# Substitutions in an antibody Fv modelled against an IS6 family transposase

The target was an IS6 family transposase sequence from Enterobacterales: MNPFKGRHFQRDIILWAVRWYCKYGISYRELQEMLAERGVNVDHSTIYRWVQRYAPEMEKRLRWVLA

The starting binder was an antibody Fv: VH: QVQLVQSGAEVKKPGASVKVSCKGSGYIFADYATHWVRQAPGQRLEWIGEIFESLEVVRYNQKFKGRVTLTVDISASTAYMELSSLRSEDTAVYYCARFNLFTNNFDIWGQGTLVTVSS VL: DVVMTQSPLSLPVTPGEPASISCRSSQSLLDSFGNSLLNWYLQKPGQSPQLLIYGASNRYSGVPDRFSGSGSGTDFTLKISRVEAEDVGVYYCMQDLGDVITFGQGTKVEIK

Folding the sequences together gives this model.
Amino acid sequence: MNPFKGRHFQRDIILWAVRWYCKYGISYRELQEMLAERGVNVDHSTIYRWVQRYAPEMEKRLRWVLA
Amino acid sequence: QVQLVQSGAEVKKPGASVKVSCKGSGYIFADYATHWVRQAPGQRLEWIGEIFESLEVVRYNQKFKGRVTLTVDISASTAYMELSSLRSEDTAVYYCARFNLFTNNFDIWGQGTLVTVSS
Amino acid sequence: DVVMTQSPLSLPVTPGEPASISCRSSQSLLDSFGNSLLNWYLQKPGQSPQLLIYGASNRYSGVPDRFSGSGSGTDFTLKISRVEAEDVGVYYCMQDLGDVITFGQGTKVEIK
């Protein structure tokens, strides 16, 4: 299944990558390969920046709920 | 034609609040973060914060934390910046800008909104 | 915050001549993978900023070949090989390491 078919392409890609990294610990290089298989060409350094930028805020909200 | 259109100029007194709107068109608004940047007369550009509503993320420059609130009305494709407890040094042109997270830059800017704070 | 310092702050140029603008950061702008997270914007008189260069050296779509960016880490240069009248305005460098975004003071390019 290609989860990136649809209108919210950038949002969905970022959300997918951050979730896979945070939940399963998939490396940035493996995420790059997985995205490439789905037609999204983005360097692993870009994925790293998405995680650094958004994971702390997303984690903060989820940690409150899970506590 | 991708564009961001901002609300008109505002004149405010110290201690008041201002709310600037930024309407996006020609693209899927929910798919991008919207950032806010200001420029006081003769000064450099200064980042205020970002909102990526569909990711439920809001980030603020610490300098403005507590005085600035960023919101989005997705159905109207409109971002809002509200700045409270205005001071004369808040006199500036306020810009909204679309951020491209693939290339890490501001690729589309609004036309700017002049906010003048004077007694 | 990362401090961005541009020089010169004012750059009068003769049309057809080259121009060079320097930007220095107080911290390295290299990410863990060796990319320099520096952008250049031009703000023409009475207009909002427009993107010229991202990632230190990549021209944005539609930006003429006479604009080039170079440098890495803390020292960066924007060059205009042959200045045209439409190139006047204020040039800003910008960093985005993922925290607070900061800009240089600007370099005003004007025809003399």

Binder residues are marked VH or VL, unmarked residues belong to the target, and numbering is sequential along each chain. Initially, the VH loops covered H8 and a helical surface including Q10, R11, I14, W50, R53 and Y54, while VL lay mainly against H44, S45, Y48 and R49. All structures and binding changes were predicted computationally, and none was confirmed by measurement. Each variant was compared with the best design so far, termed the reference.

## 1. VH A33K and VL N35Q

VH A33 grazed Y54, and VL N35 hydrogen-bonded to S45. The predicted effect of the pair on binding was detrimental. No reliable pose emerged, so neither longer side chain could be singled out as the cause.

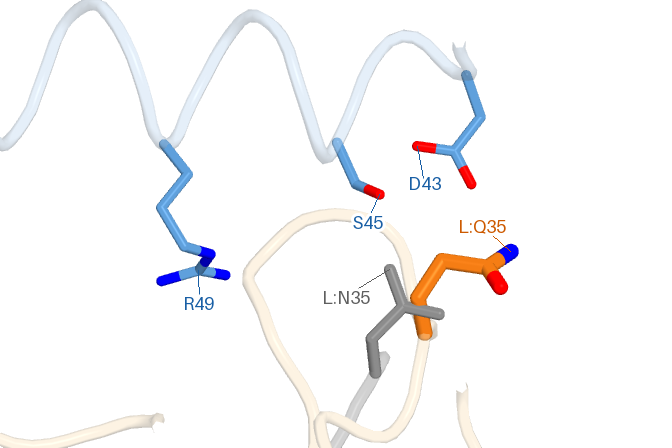
VL N35Q beside D43, S45 and R49, with the old side chain gray, the new one orange and target residues blue. The close-ups each come from a single predicted structure, whose polar contacts are dashed; the description keeps to bonds found in a majority of the models.

## 2. VH E56D

VH E56 lay against R61 and hydrogen-bonded to it through its backbone. Swapped into the reference, aspartate left predicted binding about the same and was not retained. A salt bridge to R61 replaced the backbone bond, perhaps an even exchange.

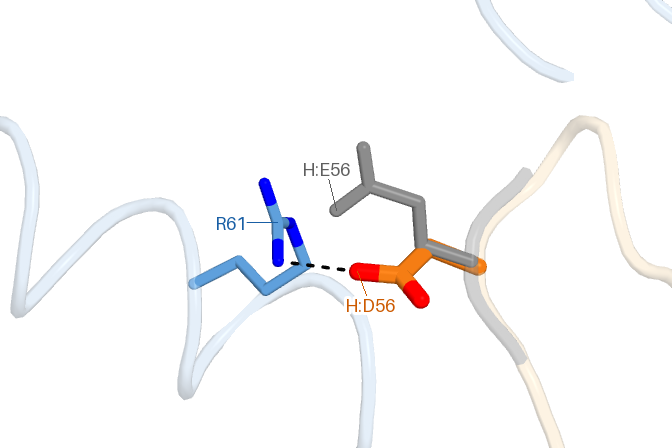
VH E56D beside R61.

## 3. VH D31I

VH D31, in CDR-H1, contacted H8 and Q10 and hydrogen-bonded to the backbone of Q10 and R11. Isoleucine was predicted to be detrimental to binding. The complex was poorly defined, but a hydrocarbon side chain cannot accept hydrogen bonds, which plausibly explained the loss.

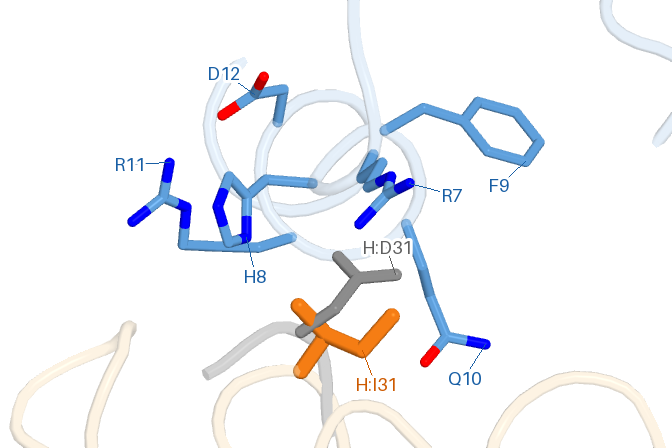
VH D31I beside target residues R7 to D12.

## 4. VH L55D and VL F33G

VH L55 rested against R11, L15 and Y54, while VL F33 covered H44, S45 and Y48. Together, the substitutions lowered predicted affinity. The variant could not be placed reliably; both changes removed nonpolar surface, and either might have been responsible.

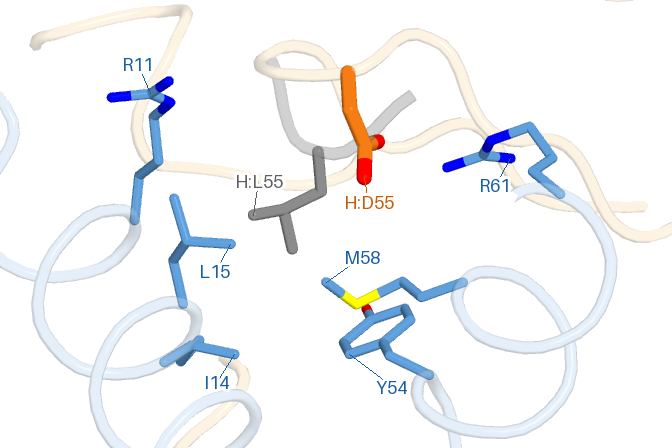
VH L55D, laid onto the reference pose, near R11, I14, L15 and Y54.

## 5. VH I28Q

VH I28, in CDR-H1, touched R7. The binding outlook with glutamine was computed to be neutral, and the reference stood. The new residue only brushed H8, suggesting that the R7 contact mattered little.

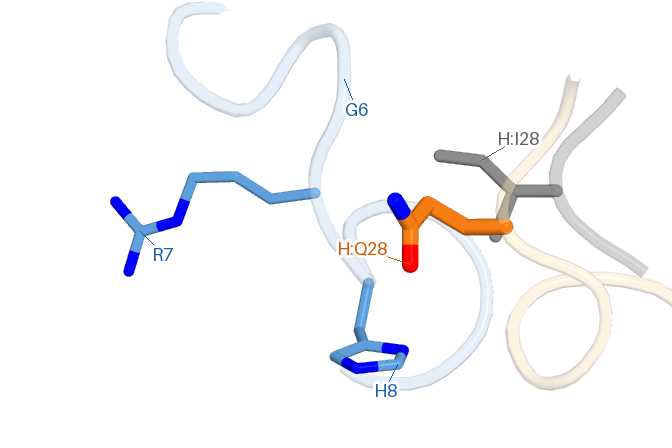
VH I28Q beside G6, R7 and H8.

## 6. VL S36N

VL S36, in CDR-L1, had no persistent target contact. Under this substitution, predicted affinity held roughly steady, and serine was kept. Asparagine likewise stayed off the target, probably explaining the indifference. Elsewhere, VH F52 gained contact with I14 and VH I28 left R7.

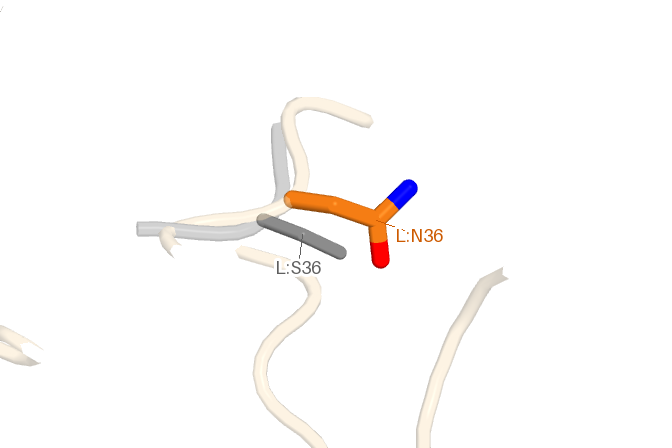
VL S36N, with no target residue near enough to draw.

## 7. VH D31Y and VH V57R

VH D31 bonded to the backbone of Q10 and R11, and VH V57, in CDR-H2, contacted Y54 and E57. The modelled effect on binding was unfavorable. No dependable arrangement was found. Losing the aspartate may have sufficed, as in variant 3, although the bulky arginine could have contributed.

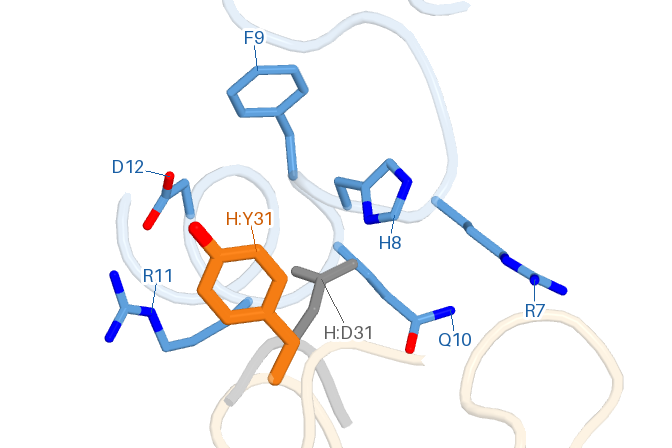
VH D31Y beside target residues R7 to D12.

## 8. VH D31Y and VH L55I

The same tyrosine was paired with an isomer of the leucine that touched R11, L15 and Y54. Introduced into the reference, the pair impaired predicted binding. The new contacts were uncertain, but the result again fitted a need for aspartate at VH position 31.

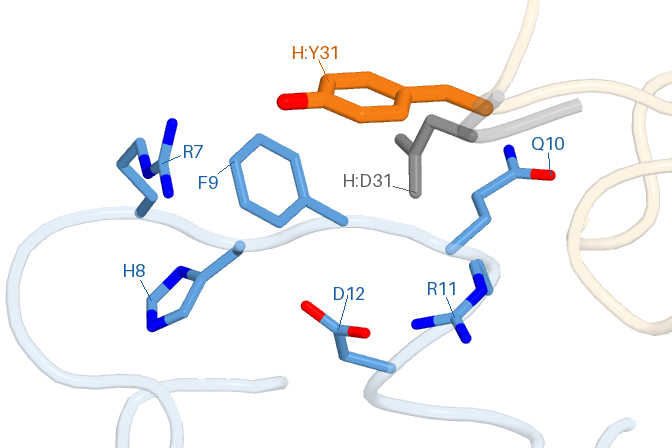
VH D31Y near H8, F9, Q10 and R11.

## 9. VH S54G

VH S54, in CDR-H2, lay against R11 and hydrogen-bonded to it through both side chain and backbone. Glycine was predicted to benefit binding, and this variant became the reference. It scarcely reached R11, and VH I28 lost R7, so the contacts did not explain the gain. Glycine may have allowed a more relaxed loop conformation.

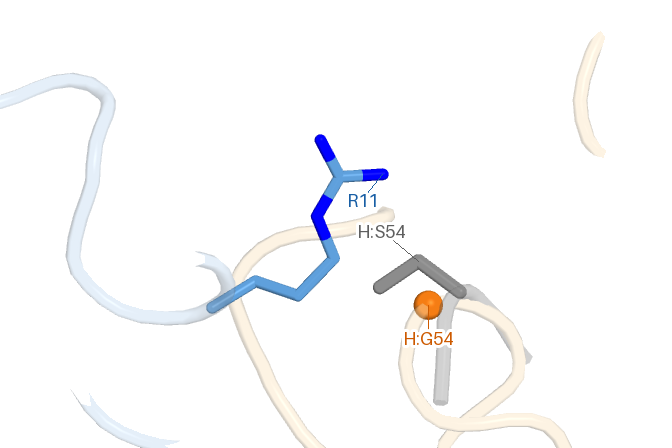
VH S54G beside R11.

## 10. VH D31T and VL L37F

In the new reference, VH D31 touched Q10 and bonded to the R11 backbone, while VL L37 lay against R49. The substitutions reduced computed affinity. No convincing pose resulted. Threonine may have imitated the carboxylate poorly, or phenylalanine may have crowded R49.

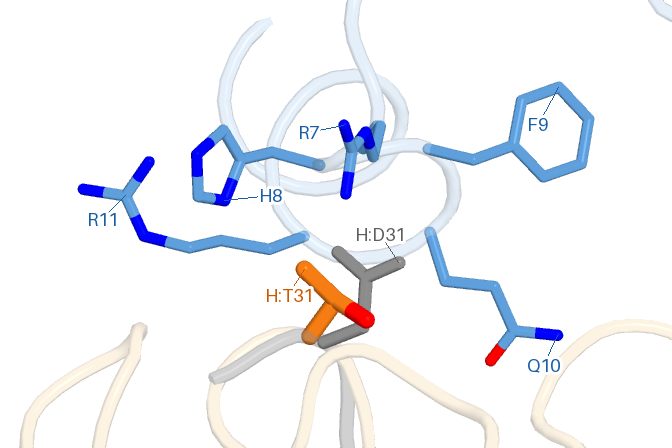
VH D31T beside target residues R7 to R11.

## 11. VH F99D and VH L101Y

Within CDR-H3, VH F99 contacted R53, and VH L101 sat among I14, W50, R53 and Y54. The predicted binding outlook was strongly negative. The geometry was unresolved. Tyrosine was possibly too large for the leucine's niche, and aspartate may have been a poor replacement for an aromatic ring against R53.

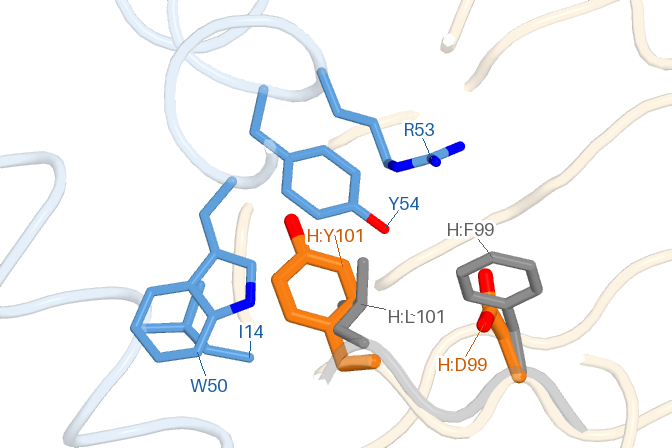
VH L101Y and VH F99D, laid onto the reference pose, with I14, W50, R53 and Y54.

## 12. VH L55I

VH L55, touching R11, L15 and Y54, was now changed alone. With isoleucine, expected affinity stayed about level, and leucine was retained. Contact with R11 disappeared, but L15 and Y54 remained covered, apparently preserving the useful hydrophobic packing. This pointed to VH D31Y as the liability in variant 8, although the reference had since changed.

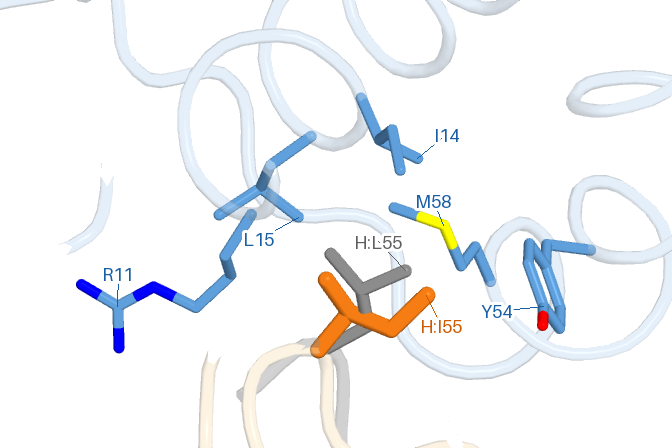
VH L55I among R11, I14, L15, Y54 and M58.

## 13. VH A30D and VH D31W

VH A30 grazed R11, whose backbone bonded to VH D31. The computed effect of the pair on binding was detrimental. VH D30 formed a salt bridge with R11, and VH W31 contacted F9 and R11, with a bond between its backbone and that of R11. These gains apparently did not offset losing the original aspartate and, elsewhere, the bond from VH N104 to R53.

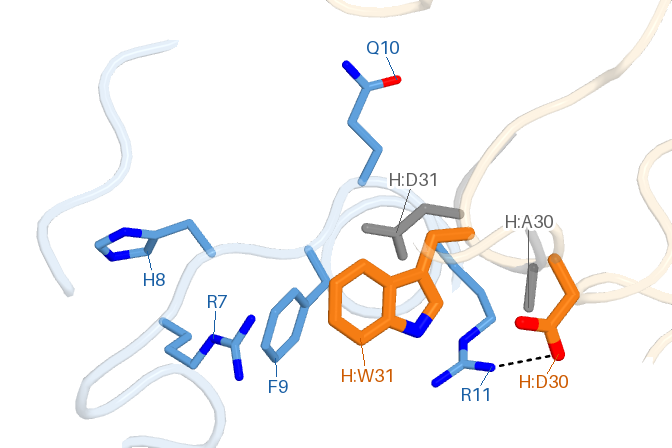
VH D31W and VH A30D beside target residues R7 to R11.

## 14. VL S32W

VL S32, in CDR-L1, made marginal contact with Y48. Placed in the reference, tryptophan severely impaired modelled binding. No trustworthy complex was obtained; there may have been too little room for an indole ring.

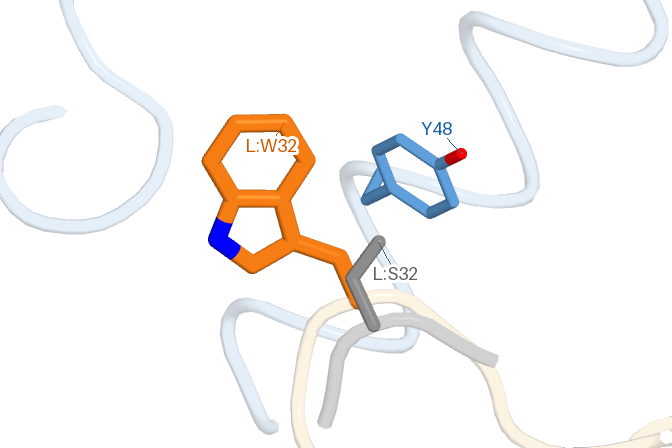
VL S32W beside Y48.

## 15. VL D31Y

VL D31 formed a salt bridge with R49. Tyrosine was predicted to weaken binding. It lay against S45, Y48 and R49 and bonded to the target backbone, while VL D96 took up a salt bridge to R49. However, VH F99, VH L101 and VH N104 all lost interactions with R53, suggesting that accommodating the ring disturbed CDR-H3's fit.

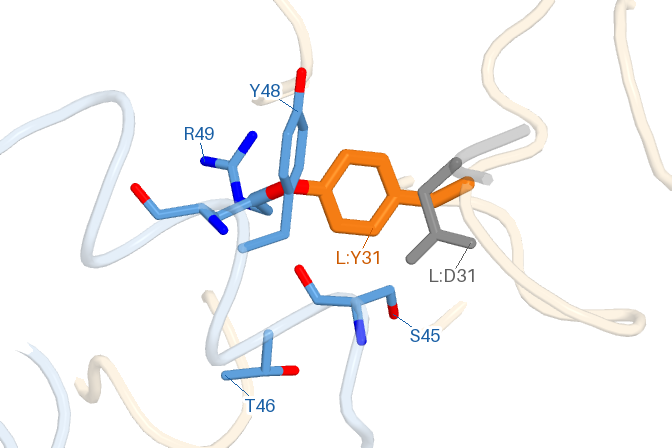
VL D31Y, with the old binder laid onto the new pose, beside S45, T46, Y48 and R49.

## 16. VH L101N and VL F33Y

VH L101 contacted I14, W50, R53 and Y54, and VL F33 covered H44, S45 and Y48. The pair raised predicted affinity and was carried forward. VH N101 kept most of the packing and added hydrogen bonds to R53 and Y54, while VL Y33 stayed on H44 and S45. VH D31 also gained a bond to the F9 backbone. An amide of roughly leucine's size plausibly suited this partly polar niche, but neither substitution was tested alone.

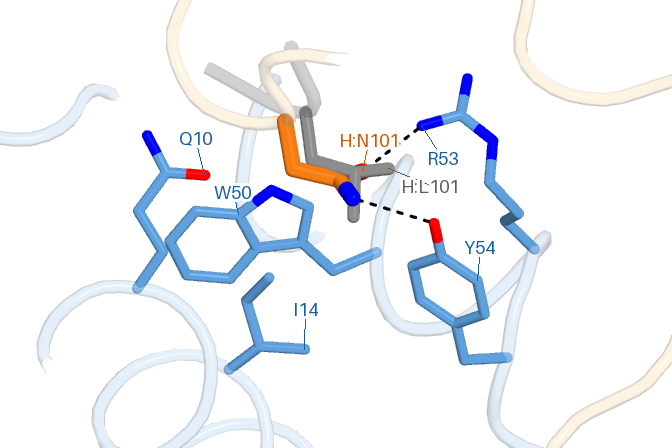
VH L101N among Q10, I14, W50, R53 and Y54.

## 17. VH N104F and VL L97D

In this reference, VH N104 only brushed R49 and R53, and VL L97, in CDR-L3, had no stable contact. Under these substitutions, predicted affinity went up, and both were retained. VH F104 settled against T46, R49 and W50, and VL D97 bonded to Q52 through its backbone, although VH R59 and VH N101 lost interactions with R53. Either added aromatic packing or extra negative charge near this arginine-rich helix could have helped.

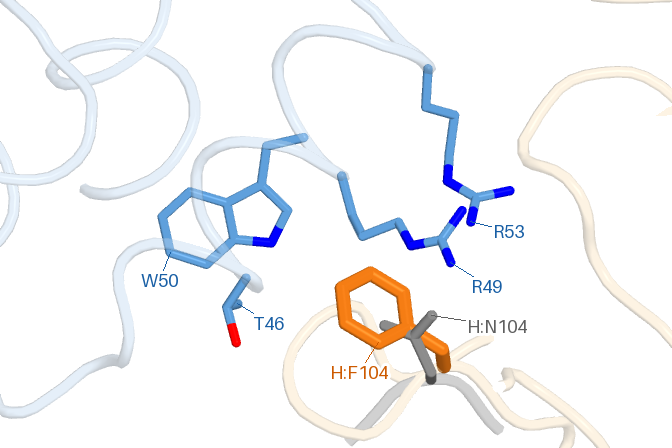
VH N104F beside T46, R49, W50 and R53.

## The final design and the target's preferences

Variant 17 was the best overall, carrying VH S54G, VH L101N, VH N104F, VL F33Y and VL L97D. It was predicted to bind far better than the starting design, with moderate confidence in the modelled interface.

Its sequence was: VH: QVQLVQSGAEVKKPGASVKVSCKGSGYIFADYATHWVRQAPGQRLEWIGEIFEGLEVVRYNQKFKGRVTLTVDISASTAYMELSSLRSEDTAVYYCARFNNFTFNFDIWGQGTLVTVSS VL: DVVMTQSPLSLPVTPGEPASISCRSSQSLLDSYGNSLLNWYLQKPGQSPQLLIYGASNRYSGVPDRFSGSGSGTDFTLKISRVEAEDVGVYYCMQDDGDVITFGQGTKVEIK

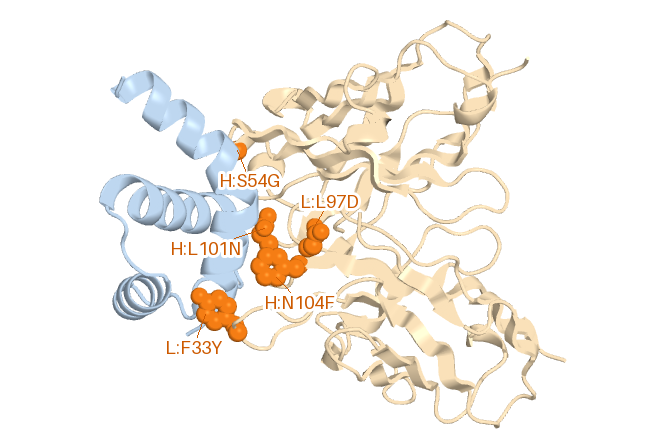
The final complex, with the target pale blue, the binder pale orange and substituted side chains as orange spheres.

The predictions favored aspartate at VH position 31, facing the backbone of F9 to R11, and at VL position 31, facing R49. They also favored an aliphatic residue at VH position 55 against L15 and Y54, preceded by glycine. Along the R49 to Y54 helix, the preferred design combined aromatic packing from VH F99, VH F102 and VH F104 with polar contacts from VH N101, VL D96 and VL D97, while VL Y33 covered H44, S45 and Y48. The individual contributions of these residues were not isolated.

VH positions 28 and 56 and VL position 36 tolerated the substitutions tried. The predictions disfavored every variant lacking VH D31, large rings at VL positions 31 and 32, and paired changes that stripped nonpolar surface or combined VH F99D with VH L101Y.